# Mutating a nanobody against an archaeal PIN domain protein

The target, a PIN domain-containing protein from Archaea: METSYKVVLDTNFIMIPFQFGVDIKAELDRILGFRYELCIPESVLKELEGISKEKSKSGRAARASLEMKKDLTVIPGNGNADDALLALASKDTIICTNDKVLKEKIKRKGAPLIYLRQKKYLALD

The starting binder, a nanobody: EVQLQASGGGLVQAGGSLRLSCAASRSLSDIAKMGWYRQAPGKQRELVASILSSGLIYYPDSVKGRFAISRDNAENTVYLQMNSLKPEDTAVYYCNTLTRDGRHFWGQGTQVTVSS

Computed backbone of the complex, before any changes:
Amino acid sequence: METSYKVVLDTNFIMIPFQFGVDIKAELDRILGFRYELCIPESVLKELEGISKEKSKSGRAARASLEMKKDLTVIPGNGNADDALLALASKDTIICTNDKVLKEKIKRKGAPLIYLRQKKYLALD
Amino acid sequence: EVQLQASGGGLVQAGGSLRLSCAASRSLSDIAKMGWYRQAPGKQRELVASILSSGLIYYPDSVKGRFAISRDNAENTVYLQMNSLKPEDTAVYYCNTLTRDGRHFWGQGTQVTVSS
């Protein structure tokens, strides 16, 4: 039976390569060492699409991030992005977020999480 | 920084078992992931087991069902139980940690030799 681990990105996390120049795929490969599926919830995709319409640095990052959509699996779901991410948190799903409140909620579920440290590299909690 | 001491290697006949131990110099609460890698002569180092602080465990197909990783937080030690050993499992086995601040540390290797 093939083991499938999901790594699920929040809105700001997917923009990290374009905002900070950190190759999140290379960093995920470095810290995990095993195969995983990169995913976003549908609500995160909708947030990203909204940001992409802005005339801003965030808008440019969001547009660049959307070009990577073909390499991501979109997970259907209801509710806002934070609720979707929290609902997905489990022993077999790793959530990527820098949001302090969401990180604390994920920790209370006993699920793994990944975050950006010092705007330079990823860490696992 | 984390110092790691791996032990438990040796010579075993095919079908046999070995248990490797990796003692960490710091509490496992400071460590996000522990793993075991192996390297056979002429081959690249490969991951054979990892366990995250959350309890998430990974094995590649080559060892799944035969190897089991576990940890003992009171002893700051991670174990690799290797059952049904095959000659192709012959390698130097290394333990590795990823600290919560995202840094990897490596132990010395321990030789595992499986005779046919």

Numbering runs sequentially along each chain, without an antibody scheme. The target's site combined a helix end (R30, I31, L32), strand residues (I94, Y115, R117, Y121 to L124) and loops carrying Y5, F34, P112 and D125. At the start, the binder's CDR2 lay against target Y5, F34, I94, P112 and L124, CDR1 touched L32 and L124, and CDR3 reached from R30 to D125.

All structures and binding outcomes here are computed predictions, not measurements.

## Design 1: S to T at position 54

Binder S54, in CDR2, rested against target P112. With threonine there, predicted affinity rose, and this design became the incumbent. T54 touched target A111 as well as P112, and binder L52 also reached P112. The added methyl group probably filled a little space beside this loop.

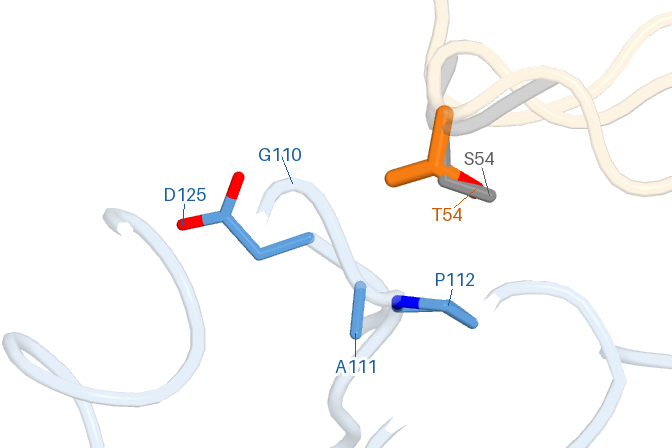
S to T at position 54 near target G110, A111, P112 and D125, with the old side chain gray, the new one orange and target residues blue. These views use one predicted model apiece and draw its polar contacts as dashes; the text goes by what most predictions agree on, which may be fewer bonds.

## Design 2: S to G at position 50, T to I at position 54

In CDR2, S50 only grazed target F34, while T54 sat against A111 and P112. Predicted affinity fell sharply, and no reliable complex emerged. Glycine may have loosened the strand, or isoleucine may have crowded the target loop; the two effects cannot be separated.

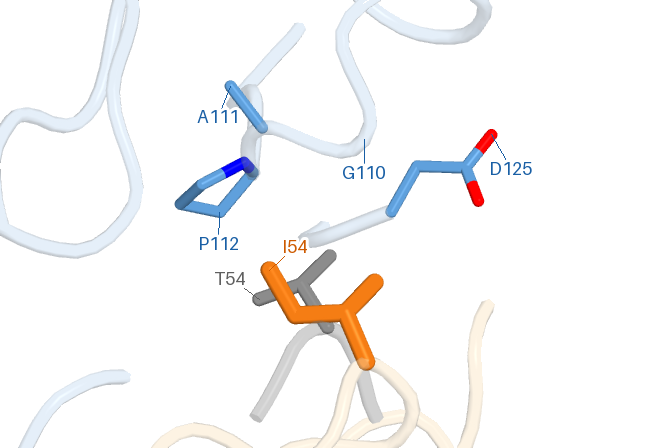
T to I at position 54, with target G110, A111, P112 and D125.

## Design 3: K to V at position 33, S to P at position 50

K33 of CDR1 leaned on target L32, and S50 lay at the edge of target F34. The pair brought a large fall in predicted affinity, leaving the binding mode uncertain. Proline removes a backbone NH and often disrupts strands, though shortening the lysine could also have mattered.

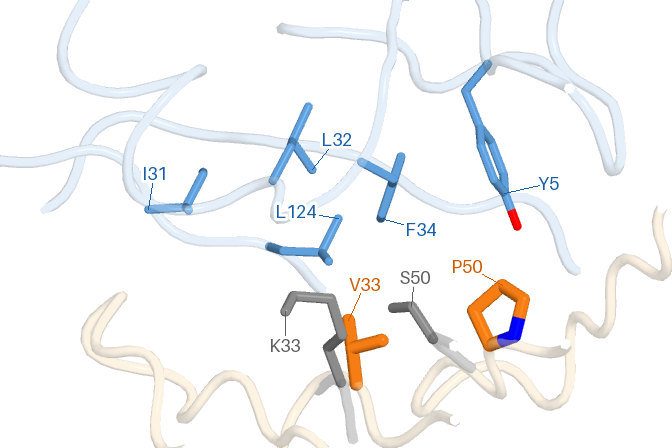
K to V at position 33 and S to P at position 50, near target L32 and F34.

## Design 4: R to F at position 100

R100, in CDR3, formed a salt bridge with target D125. Phenylalanine sent predicted affinity far down. The binder could not be placed with confidence, but a neutral ring cannot pair with a carboxylate, which is a plausible cause.

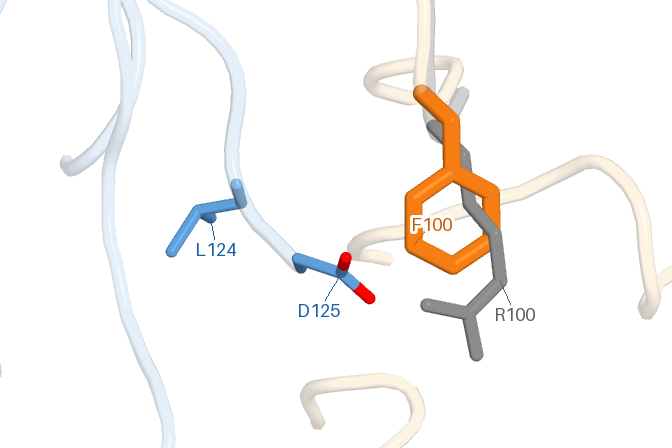
R to F at position 100, beside target L124 and D125.

## Design 5: R to H at position 100, D to Y at position 101

Next to the R100 salt bridge, binder D101 used its backbone to hydrogen-bond with target Y121. Mutating both lowered predicted affinity greatly. H100 made hydrogen bonds to target Y115 and the L124 backbone and touched D125, while Y101 lay against R117. These contacts apparently did not make up for the lost charge pair.

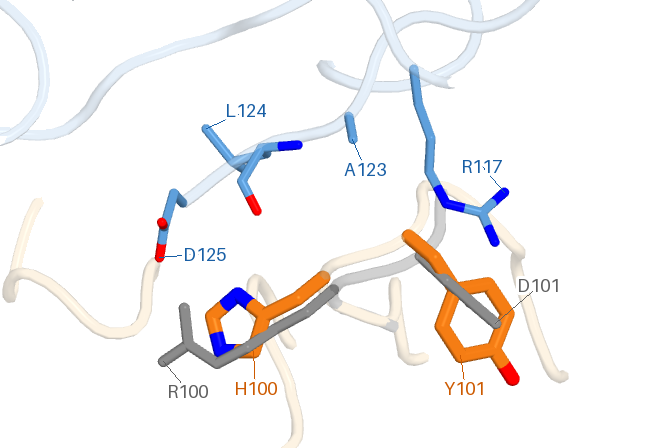
R to H at position 100 and D to Y at position 101, with target R117, A123, L124 and D125.

## Design 6: Y to S at position 58, L to W at position 98

Y58 in CDR2 contacted target Y5 and F34, and L98 in CDR3 contacted I31 and L124. Predicted affinity dropped steeply, with no dependable model of the complex. Serine probably gave up aromatic packing, and tryptophan may have been too large for the leucine's space.

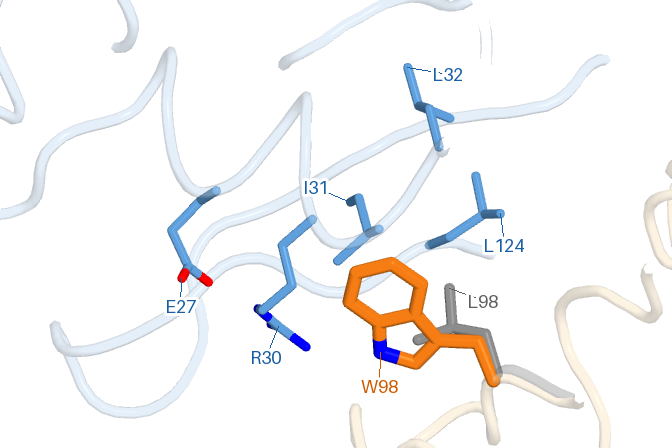
L to W at position 98, laid onto the earlier design's pose, near target R30, I31, L32 and L124.

## Design 7: D to I at position 101

This time D101, with its backbone bond to target Y121, changed alone. Predicted affinity held about level, and the incumbent stayed. I101 rested on target R117 instead, and binder T54 lost touch with A111. The acidic side chain seemed dispensable, which points toward position 100 as the problem in design 5 without clearing the tyrosine.

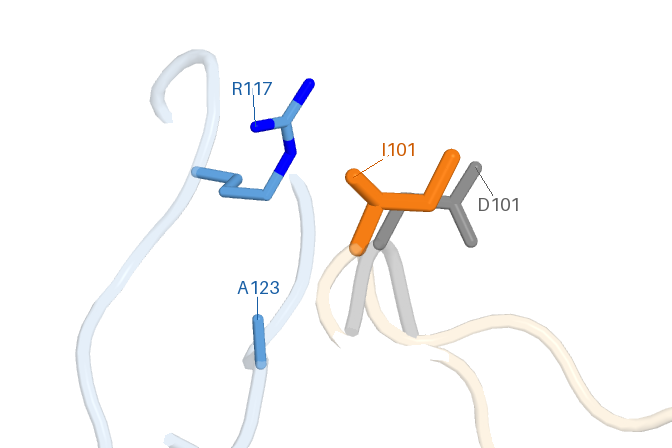
D to I at position 101, with target R117 and A123.

## Design 8: S to W at position 50

Binder S50 had only marginal contact with target F34. Predicted affinity fell heavily with tryptophan, and the complex was unresolved. There was probably no room for an indole ring: a lightly contacting residue does not necessarily mark an empty pocket.

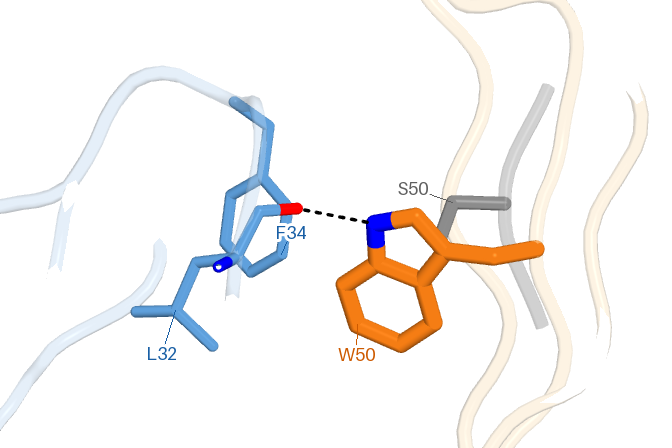
S to W at position 50, beside target L32 and F34.

## Design 9: Y to L at position 59, G to Y at position 102

Y59 of CDR2 had no consistent target contact, whereas the backbone of G102 in CDR3 hydrogen-bonded to target R30. The result was a steep fall in predicted affinity and no trustworthy pose. Tyrosine may have crowded position 102, or losing Y59 may have disturbed the nanobody's own packing.

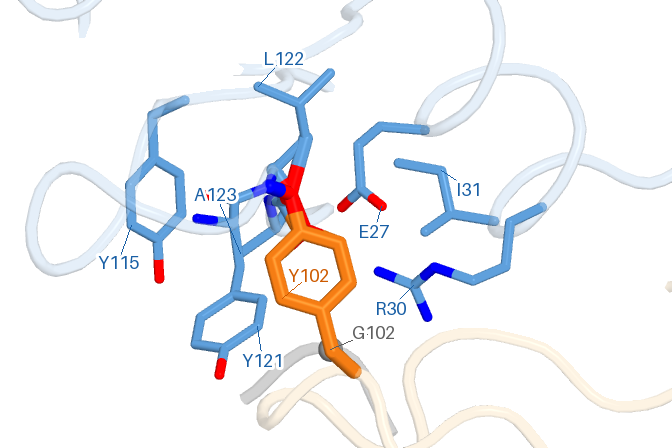
G to Y at position 102, among target residues including R30, Y121, L122 and A123.

## Design 10: R to N at position 100

Asparagine replaced the binder arginine that paired with target D125. Predicted affinity fell a long way. N100 merely brushed target Y115, A123 and L124, suggesting that polarity could not stand in for arginine's reach and charge.

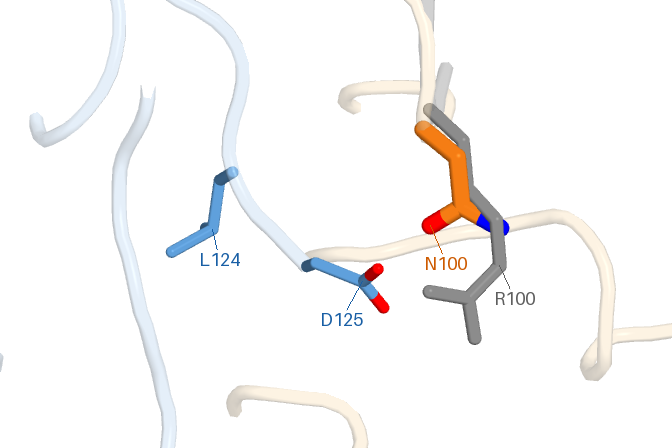
R to N at position 100, with target L124 and D125.

## Design 11: I to L at position 31

The binder's own I31, in CDR1, made no lasting contact with the target. Predicted affinity was essentially unchanged, and the mutation was not kept. Leucine also stayed out of the interface, which likely explains the tie, although binder K33 switched from packing against target L32 to bonding with its backbone.

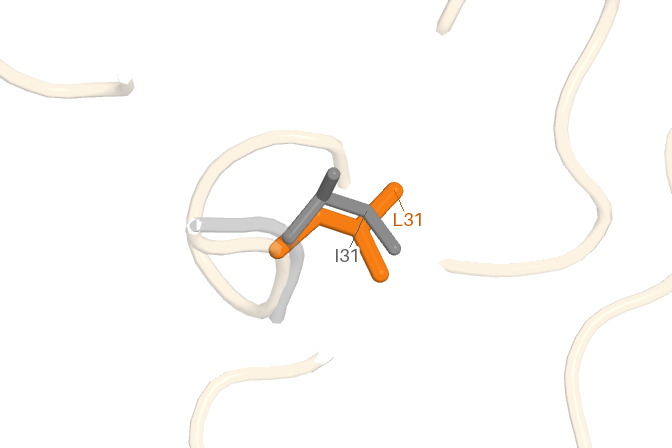
I to L at binder position 31, with no target residue close enough to draw.

## Design 12: L to Y at position 52

L52 of CDR2 bridged target P112 and L124. Tyrosine cut predicted affinity severely, and no convincing pose remained. A larger ring with a hydroxyl group was probably a poor match for this snug, nonpolar spot.

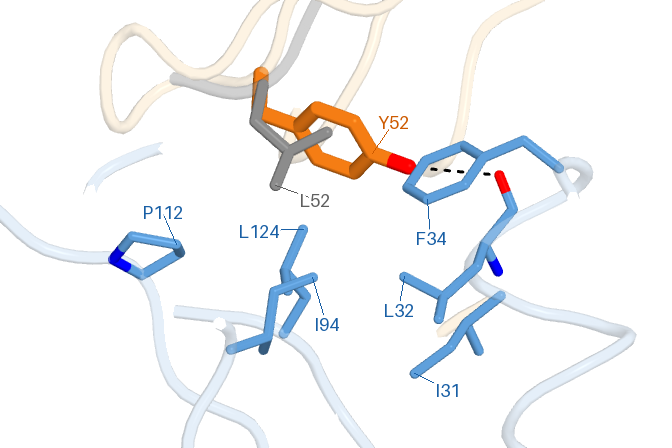
L to Y at position 52, near target F34, I94, P112 and L124.

## Design 13: Y to D at position 58

Binder Y58 lay against the rings of target Y5 and F34. With aspartate, predicted affinity fell far below the incumbent's, and the binder's placement became uncertain. Trading aromatic surface for a short, charged group was likely costly, consistent with the loss of Y58 in design 6.

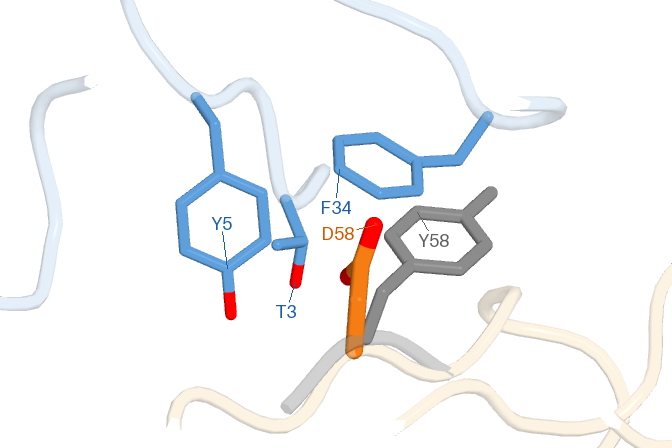
Y to D at position 58, laid onto the earlier design's pose, with target T3, Y5 and F34.

## Design 14: R to M at position 100

Methionine, long and flexible, took the place of the binder's partner for target D125. A large fall in predicted affinity followed, without a credible complex. Together with the phenylalanine, histidine and asparagine results, this suggested that the positive charge mattered and length alone was insufficient.

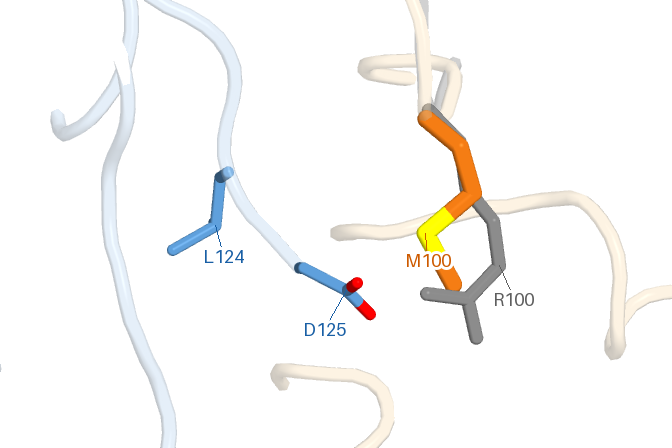
R to M at position 100, next to target L124 and D125.

## Design 15: S to R at position 53, H to Y at position 104

S53 in CDR2 had no stable target contact, and H104 in CDR3 hydrogen-bonded to the backbone of target R30. Predicted affinity rose, so both mutations joined T54 in the incumbent.

R53 formed a second salt bridge to target D125. Y104 lay against target R30 and bonded to the backbones of R30 and I31, a sensible fit because helix ends expose carbonyl groups. Either mutation could have supplied the gain. Elsewhere, binder K33 traded packing on target L32 for a backbone hydrogen bond, binder L56 replaced L47 against target F34, and binder D61 came near the like-charged target E2.

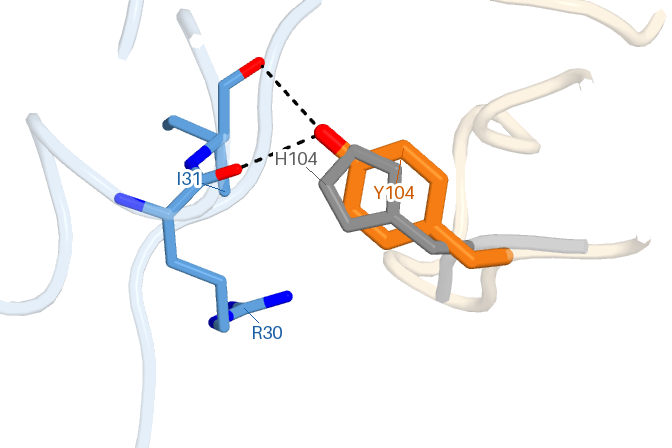
H to Y at position 104, with target R30 and I31.

## Design 16: T to A at position 54

Binder T54 still touched target A111 and P112. Predicted affinity fell with alanine, so threonine stayed. A54 kept both contacts and added a backbone hydrogen bond to target K91, which binder L56 also reached. The contacts do not explain the fall, though threonine may simply have filled the space better than alanine or serine.

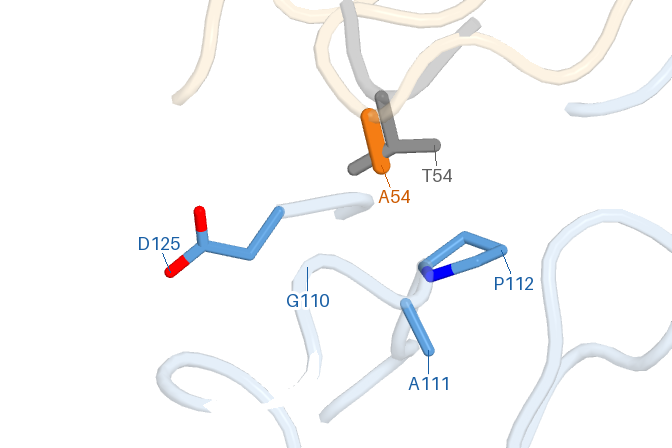
T to A at position 54, with target G110, A111, P112 and D125.

## Design 17: G to S at position 102

In the incumbent, binder G102 only skimmed target R30 and Y121. Serine raised predicted affinity and was kept. S102 hydrogen-bonded to target R30 through both backbone and side chain, bonded to the L122 backbone, and nestled against Y121 and A123. Meanwhile, binder L52 took over target F34 from L56, and binder D101 lost its bond to Y121. A small hydroxyl probably linked the target's helix and strand where design 9's tyrosine may not have fitted.

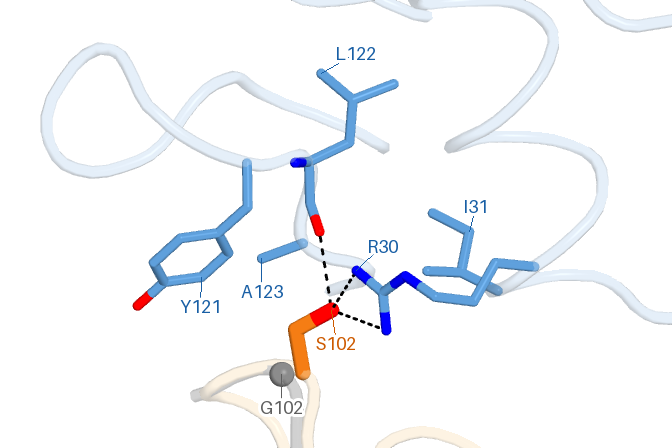
G to S at position 102, with target R30, I31, Y121, L122 and A123.

## The final design and what the target wants

Design 17 was the best overall, carrying R53, T54, S102 and Y104. Its predicted affinity was far above the start's, and its interface was modelled with confidence.

Final sequence: EVQLQASGGGLVQAGGSLRLSCAASRSLSDIAKMGWYRQAPGKQRELVASILRTGLIYYPDSVKGRFAISRDNAENTVYLQMNSLKPEDTAVYYCNTLTRDSRYFWGQGTQVTVSS

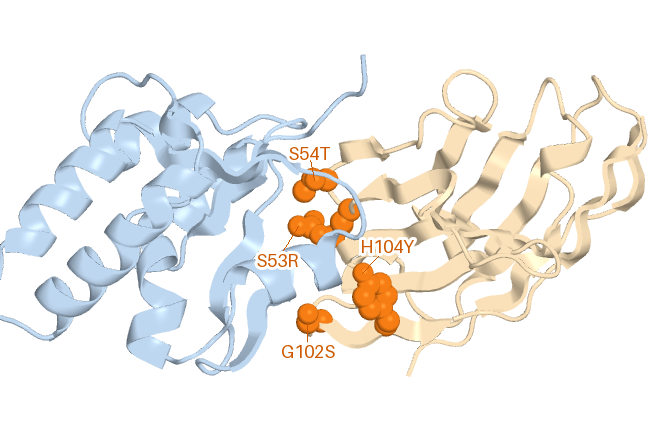
The whole final complex, with the target pale blue, the binder pale orange and side chains that differ from the start as orange spheres.

The predictions favor a hydrophobic centre: binder L52 against target F34, P112 and L124, and an aromatic Y58 against Y5 and F34. Binder L56 and L98 extended that patch, though neither was tested alone. At target D125, they favor positive charge, with R100 retained and R53 as a possible reinforcement. Around target R30, they favor hydrogen bonding from a small serine at 102 and perhaps tyrosine at 104, whose gain was shared with R53. Threonine suited position 54 best of those tried, while binder positions 31 and 101 each tolerated a substitution.

They argue against neutral residues at 100, bulky aromatics at 50 or 52, and removing the ring at 58. Large rings at 98 or 102, and glycine or proline at 50, also look risky, though those appeared only in double mutations.